Substitutions in a minibinder against ribosomal protein L15

The target was 50S ribosomal protein L15 from an Acidobacteriota bacterium.

Target sequence: MPLHRRLPKRGFNNKFRIEYTEVNLDQLDKLSASEIGLKELVDSGLIHSEAERVKVLARGRLSTAKTIQAQAFSQSAVRKIEESGGKAIIVGKE

Starting binder sequence: SNYMIESTIRTLKAIKERVKAIAAIYNERLKNPNLPEDEREEDDKIGDTLLDIVFYLNFAIEKLQALQ

In silico complex, binder last:
Amino acid sequence: MPLHRRLPKRGFNNKFRIEYTEVNLDQLDKLSASEIGLKELVDSGLIHSEAERVKVLARGRLSTAKTIQAQAFSQSAVRKIEESGGKAIIVGKE
Amino acid sequence: SNYMIESTIRTLKAIKERVKAIAAIYNERLKNPNLPEDEREEDDKIGDTLLDIVFYLNFAIEKLQALQ
């Protein structure tokens, strides 16, 4: 870096950047349901409303097969879900 | 509804399915226990990026659908 100066993107707030609520597998493992969508996430208190955009991350593990619907998944989360016999289903908002 | 918007949505959905298929290829590669560590790290990063792209494609589709 020849001279420090703010980079063009440093401090830039891209209003088109989409935020999601992160949910990890260890949190999902506490749920008894085998099919988990936004309703189940709200009912369990993991998210605030069905309007939230959810990304599933890979911390922890699933002890049972679960079909999980979310707007985004990390690659590691997809692998762990499939290894447990479940399915990761990427859904859009309506 | 606008025919051109509907055609664009159909195209974006097809692109989304292709990106999902590419991400699945990287997911399968990562199941190989003999994958070199540097390839594993790079494949994981690529797969994550592809899944984020799927999310953005879904968002674009939602925005176009709202115009109808």

All structures and binding outcomes were computed predictions, not measurements.

Step 1 made two substitutions in the binder's second helix, D to E at position 52 and F to A at position 59, and predicted binding went down. One lengthened an acidic side chain and the other removed an aromatic ring. Neither the start nor the variant could be placed reliably on the target, so contacts offered no explanation.

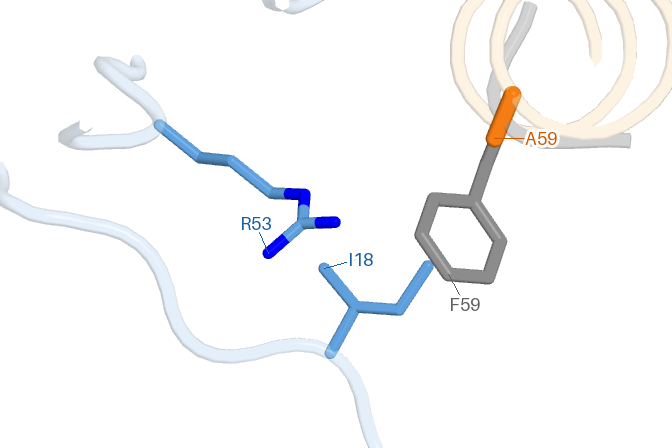
F to A at position 59 near target I18 and R53, with the old side chain gray, the new one orange and target residues blue. Each close-up shows one of several predicted models, with close polar atoms joined by dashes; the description keeps to bonds found in a majority of the models.

In step 2, E to M at position 62 of the starting design seemed to hurt predicted binding. A negative charge in the second helix gave way to a flexible, nonpolar chain, and the binder's position remained uncertain.

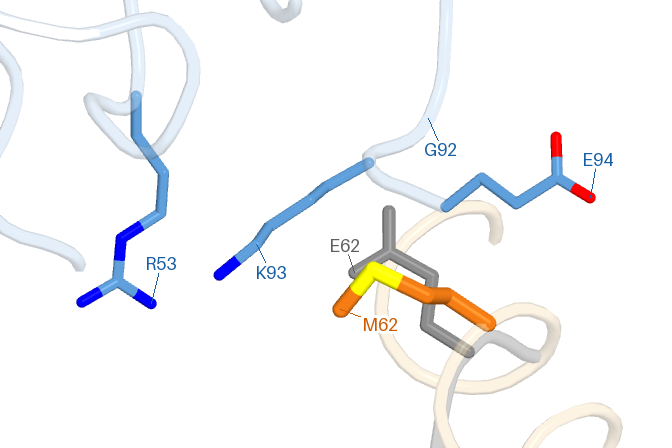
E to M at position 62, with target R53, G92, K93 and E94.

Step 3 tried E to A at position 62, which was predicted to make binding weaker. Again there were no dependable contacts, but losses with both a long and a short neutral residue suggested that the charge mattered.

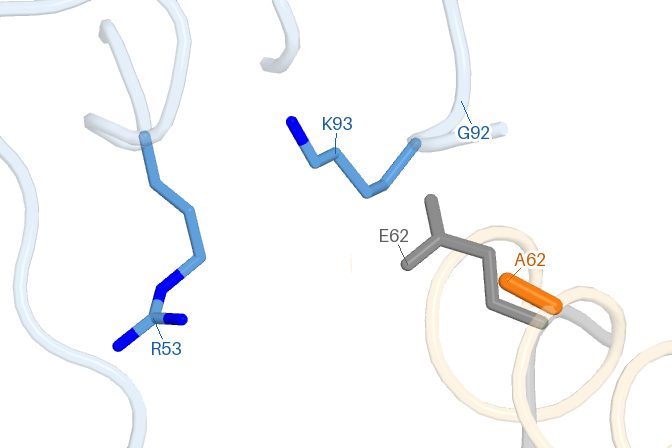
E to A at position 62, with target R53, G92 and K93.

For step 4, F to L at position 59, predicted binding was essentially flat. The smaller side chain kept the site hydrophobic without settling the binder on the target, and it was not retained.

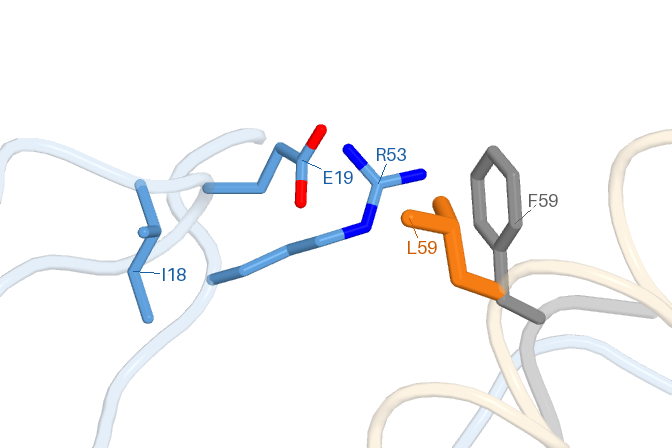
F to L at position 59, with target I18, E19 and R53.

In step 5, L to E at position 51 appeared to harm binding in the model. It put a charge at a hydrophobic position in the second helix, though neither structure was certain enough to show the consequence.

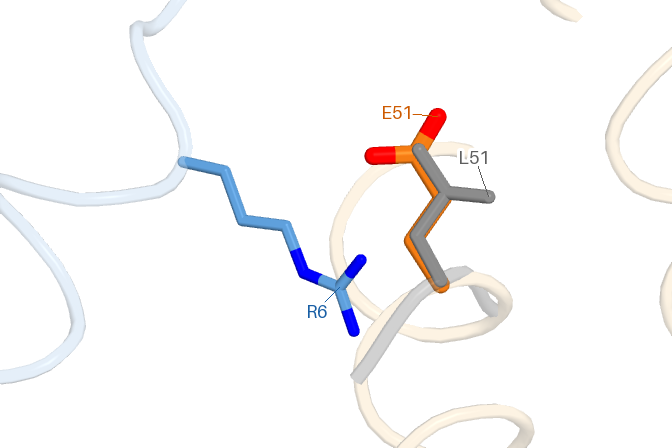
L to E at position 51 near target R6, with the old binder overlaid on the new pose.

Step 6 combined D to N at position 48 with F to M at position 59, and the pair was expected to weaken binding. The second helix lost a charge and a ring together, and their effects could not be separated.

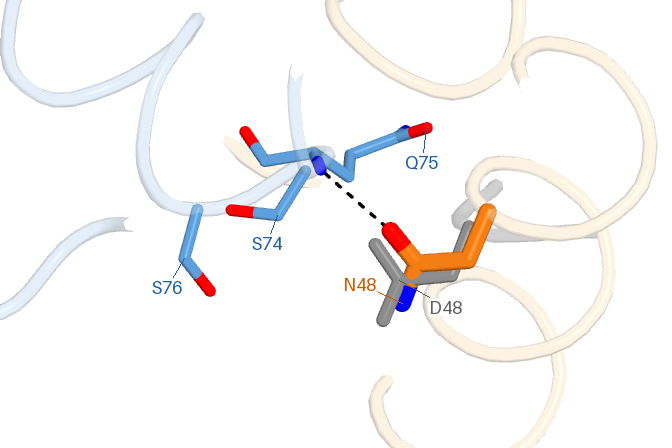
D to N at position 48, with target S74, Q75 and S76.

With step 7, D to Y at position 44, computed binding fell. A bulky aromatic replaced a small acid in the second helix, with no trustworthy contacts before or after.

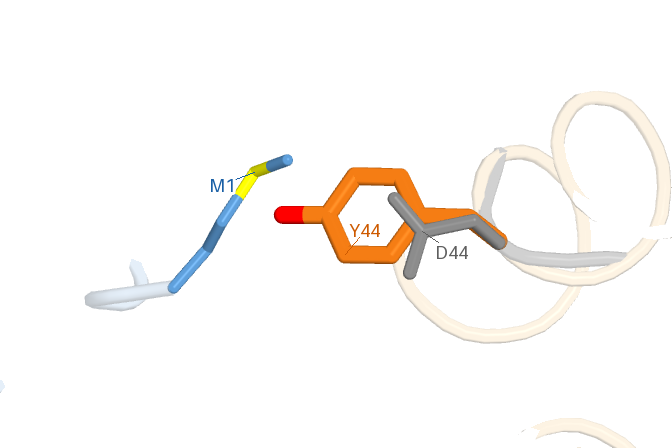
D to Y at position 44 near target M1, with the old binder overlaid on the new pose.

In step 8, F to H at position 55 looked detrimental to predicted binding. The smaller, more polar ring may have offered less hydrophobic surface on the second helix, but the placement was too uncertain to tell.

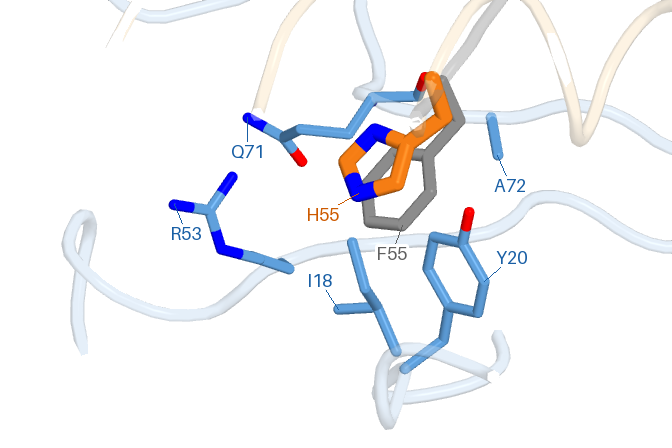
F to H at position 55, with target I18, Y20, R53, Q71 and A72.

Step 9, E to L at position 62, would make binding weaker according to the prediction. Leucine suits helices, as do methionine and alanine, so the shared loss again pointed to the missing carboxylate, although no contacts confirmed this. The start remained the best design so far.

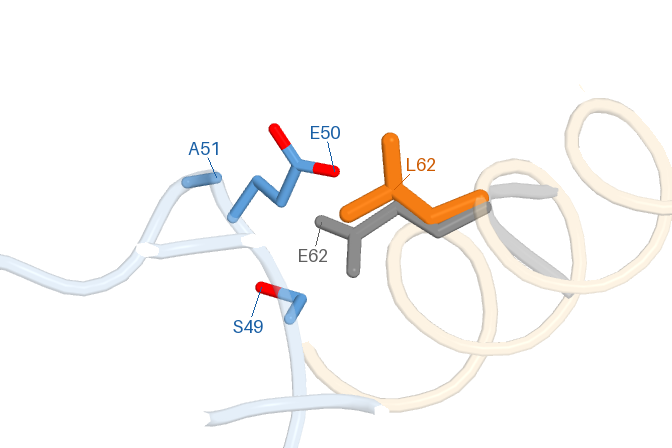
E to L at position 62 near target S49, E50 and A51, with the old binder overlaid on the new pose.

For step 10, F to V at position 59, predicted binding went up. The binder now had a well-defined placement, with V59 resting against target I18, in a loop, and R53, in a strand. A compact, branched side chain plausibly fitted between isoleucine and the aliphatic stem of arginine, where phenylalanine, leucine and methionine may have been too long and alanine too small. V59 was carried forward.

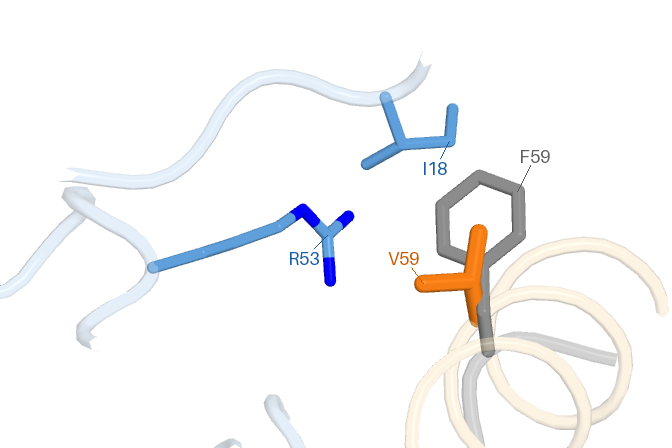
F to V at position 59, with target I18 and R53.

In step 11, E to K at position 37 and D to Q at position 52 together seemed to help predicted binding. Position 37, in the second helix, had no persistent target contact in either form. Binder D52 had formed a salt bridge with target K55, whereas Q52 showed no stable contact in this comparison. The contacts therefore did not explain the gain, and neither substitution could be credited alone. Both were kept.

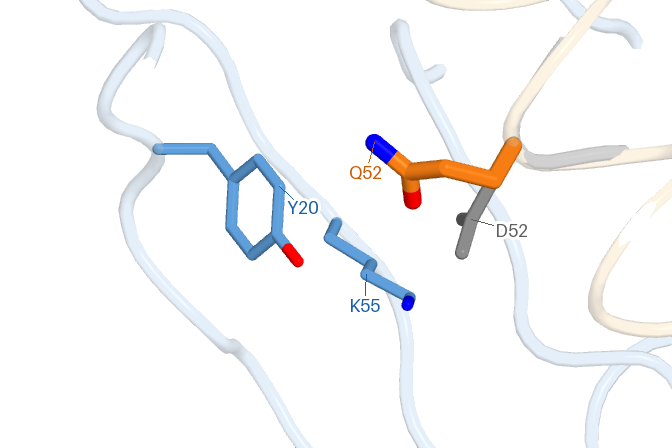
D to Q at position 52, with target Y20 and K55.

Step 12, N to L at position 58, was predicted to leave binding much the same. In the second helix, binder N58 had lain against target G92, and leucine also reached V91 in that loop. Elsewhere, binder K20 met target I90, and binder N27 switched its hydrogen bond from target E82 to R79. The extra nonpolar contact apparently brought little net benefit, and N58 stayed.

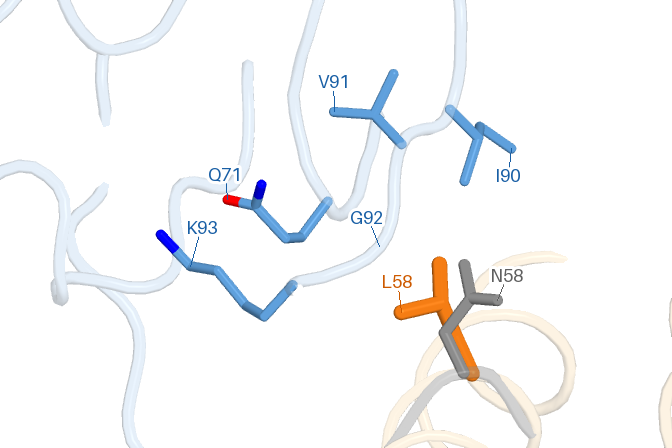
N to L at position 58, with target Q71, I90, V91, G92 and K93.

With step 13, L to F at position 30, computed binding rose. This first-helix residue had touched target Q75 as leucine, and as phenylalanine it lay against R79, a turn further along the same target helix. Binder N27 gained packing and a hydrogen bond with R79, and binder D48 gained contact with Q75, while binder N27 and K31 lost their polar links to target E82. Aromatic rings pair well with arginine, which may have helped gather the contacts around R79. This variant became the best design so far.

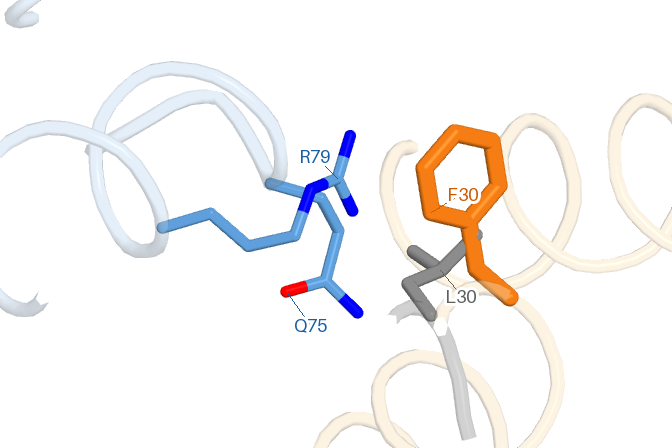
L to F at position 30, with target Q75 and R79.

In step 14, F to M at position 30 and L to F at position 51 together appeared to hurt predicted binding severely. Binder F30 had rested on target R79 and binder L51 on Q75, and the variant had no reliable placement. Both contacts with the target helix had been altered at once, so this step could not apportion the loss.

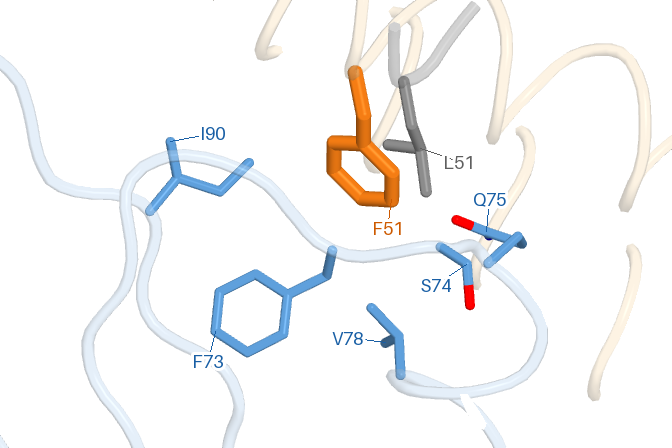
L to F at position 51, with target F73, S74, Q75, V78 and I90.

Step 15 made L to F at position 51 alone, which was predicted to make binding much weaker. The placement became uncertain even with F30 intact, so this substitution sufficed for a loss like that in step 14. The rigid ring probably did not fit where leucine had met target Q75.

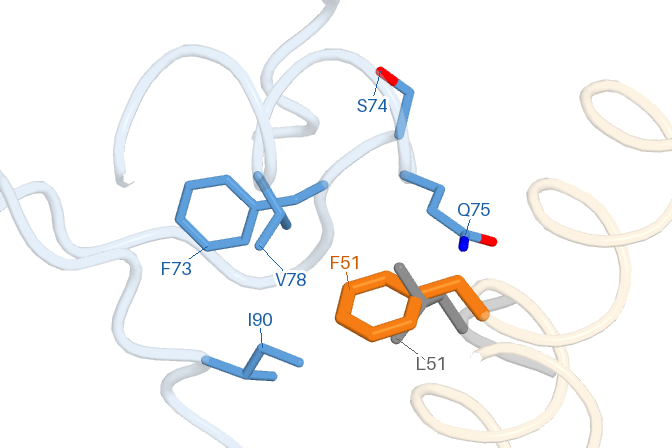
L to F at position 51, with target F73, S74, Q75, V78 and I90.

For step 16, N to K at position 27 with K to V at position 31, predicted binding dropped sharply. In the first helix, binder N27 had touched target Q75 and R79 and hydrogen-bonded to the latter, while binder K31 lay along R79. The variant had no dependable pose. Lysine cannot accept a hydrogen bond from arginine and may have repelled it, and valine has less reach and suits helices poorly, but neither was tested alone.

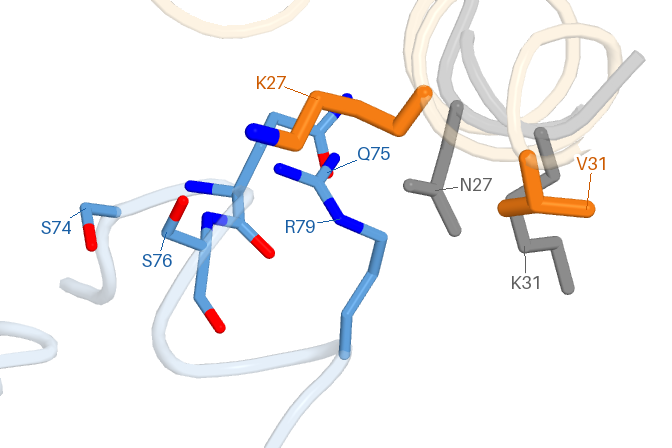
N to K at position 27 and K to V at position 31 near target S74, Q75, S76 and R79, with the variant overlaid on the earlier pose.

In step 17, L to D at position 51 seemed to damage predicted binding badly. Leucine's contact with target Q75 gave way to an uncertain placement. Aspartate is short, charged and costly to shield from water, which likely made it a poor replacement at a packing position.

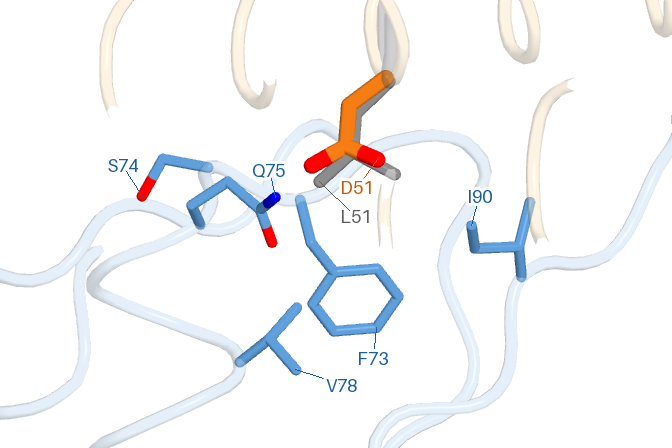
L to D at position 51 near target F73, S74, Q75, V78 and I90, with the variant overlaid on the earlier pose.

Step 18 returned to L to E at position 51, now in the best design so far, and binding was expected to be far weaker. The defined pose, with leucine against target Q75, was again lost, and the direction agreed with step 5. With both acids and phenylalanine disfavored, the site appeared to need leucine's shape as well as its nonpolar character.

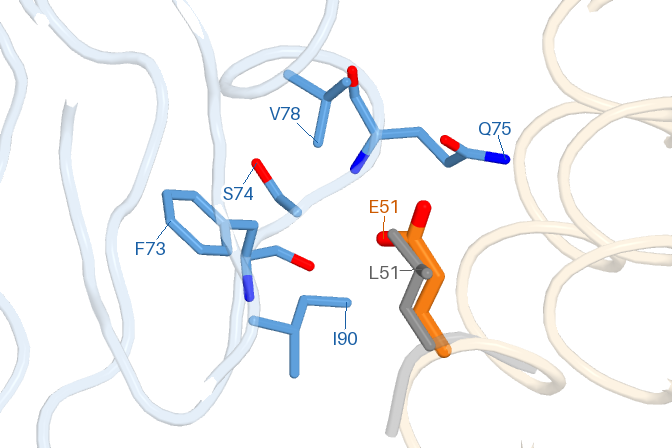
L to E at position 51 near target F73, S74, Q75, V78 and I90, with the variant overlaid on the earlier pose.

The best design overall came from step 13 and carried F30, K37, Q52 and V59. Its interface was modelled with confidence, and its predicted binding was far better than that of the start.

Final binder sequence: SNYMIESTIRTLKAIKERVKAIAAIYNERFKNPNLPKDEREEDDKIGDTLLQIVFYLNVAIEKLQALQ

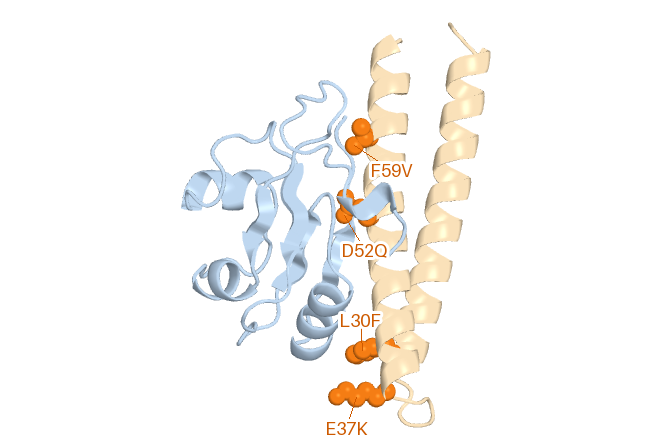
The final complex, with the target pale blue, the binder pale orange and side chains that differ from the start as orange spheres.

The predictions favored a binder that covered two patches on this target. At the helix bearing target Q75 and R79, they favored leucine at binder position 51 against Q75 and an aromatic ring at 30 against R79. Around R79, binder N27 supplied a hydrogen bond, K31 packing and D44 a salt bridge, the last offering a possible reason for the loss with tyrosine in step 7. Binder D48 and the backbone of A23 added hydrogen bonds to Q75.

On the neighboring strands and loops, the predictions favored a compact, branched hydrophobe at binder position 59, against target I18 and R53. They also favored phenylalanine over histidine at 55, where it contacted target I18, Y20, R53, Q71 and A72. Binder E62 formed a salt bridge with target R53 and touched K93, consistent with the losses from all three neutral replacements. Binder V54, Y56 and N58 met target I90, I18 and G92, respectively, and binder Q52 hydrogen-bonded to target K55 in the final model.

The predictions argued against an acid or an aromatic ring at binder position 51, the pairing of K27 with V31, and removal of the acids at 44 and 62. Extra hydrophobic surface at 58 brought no computed advantage.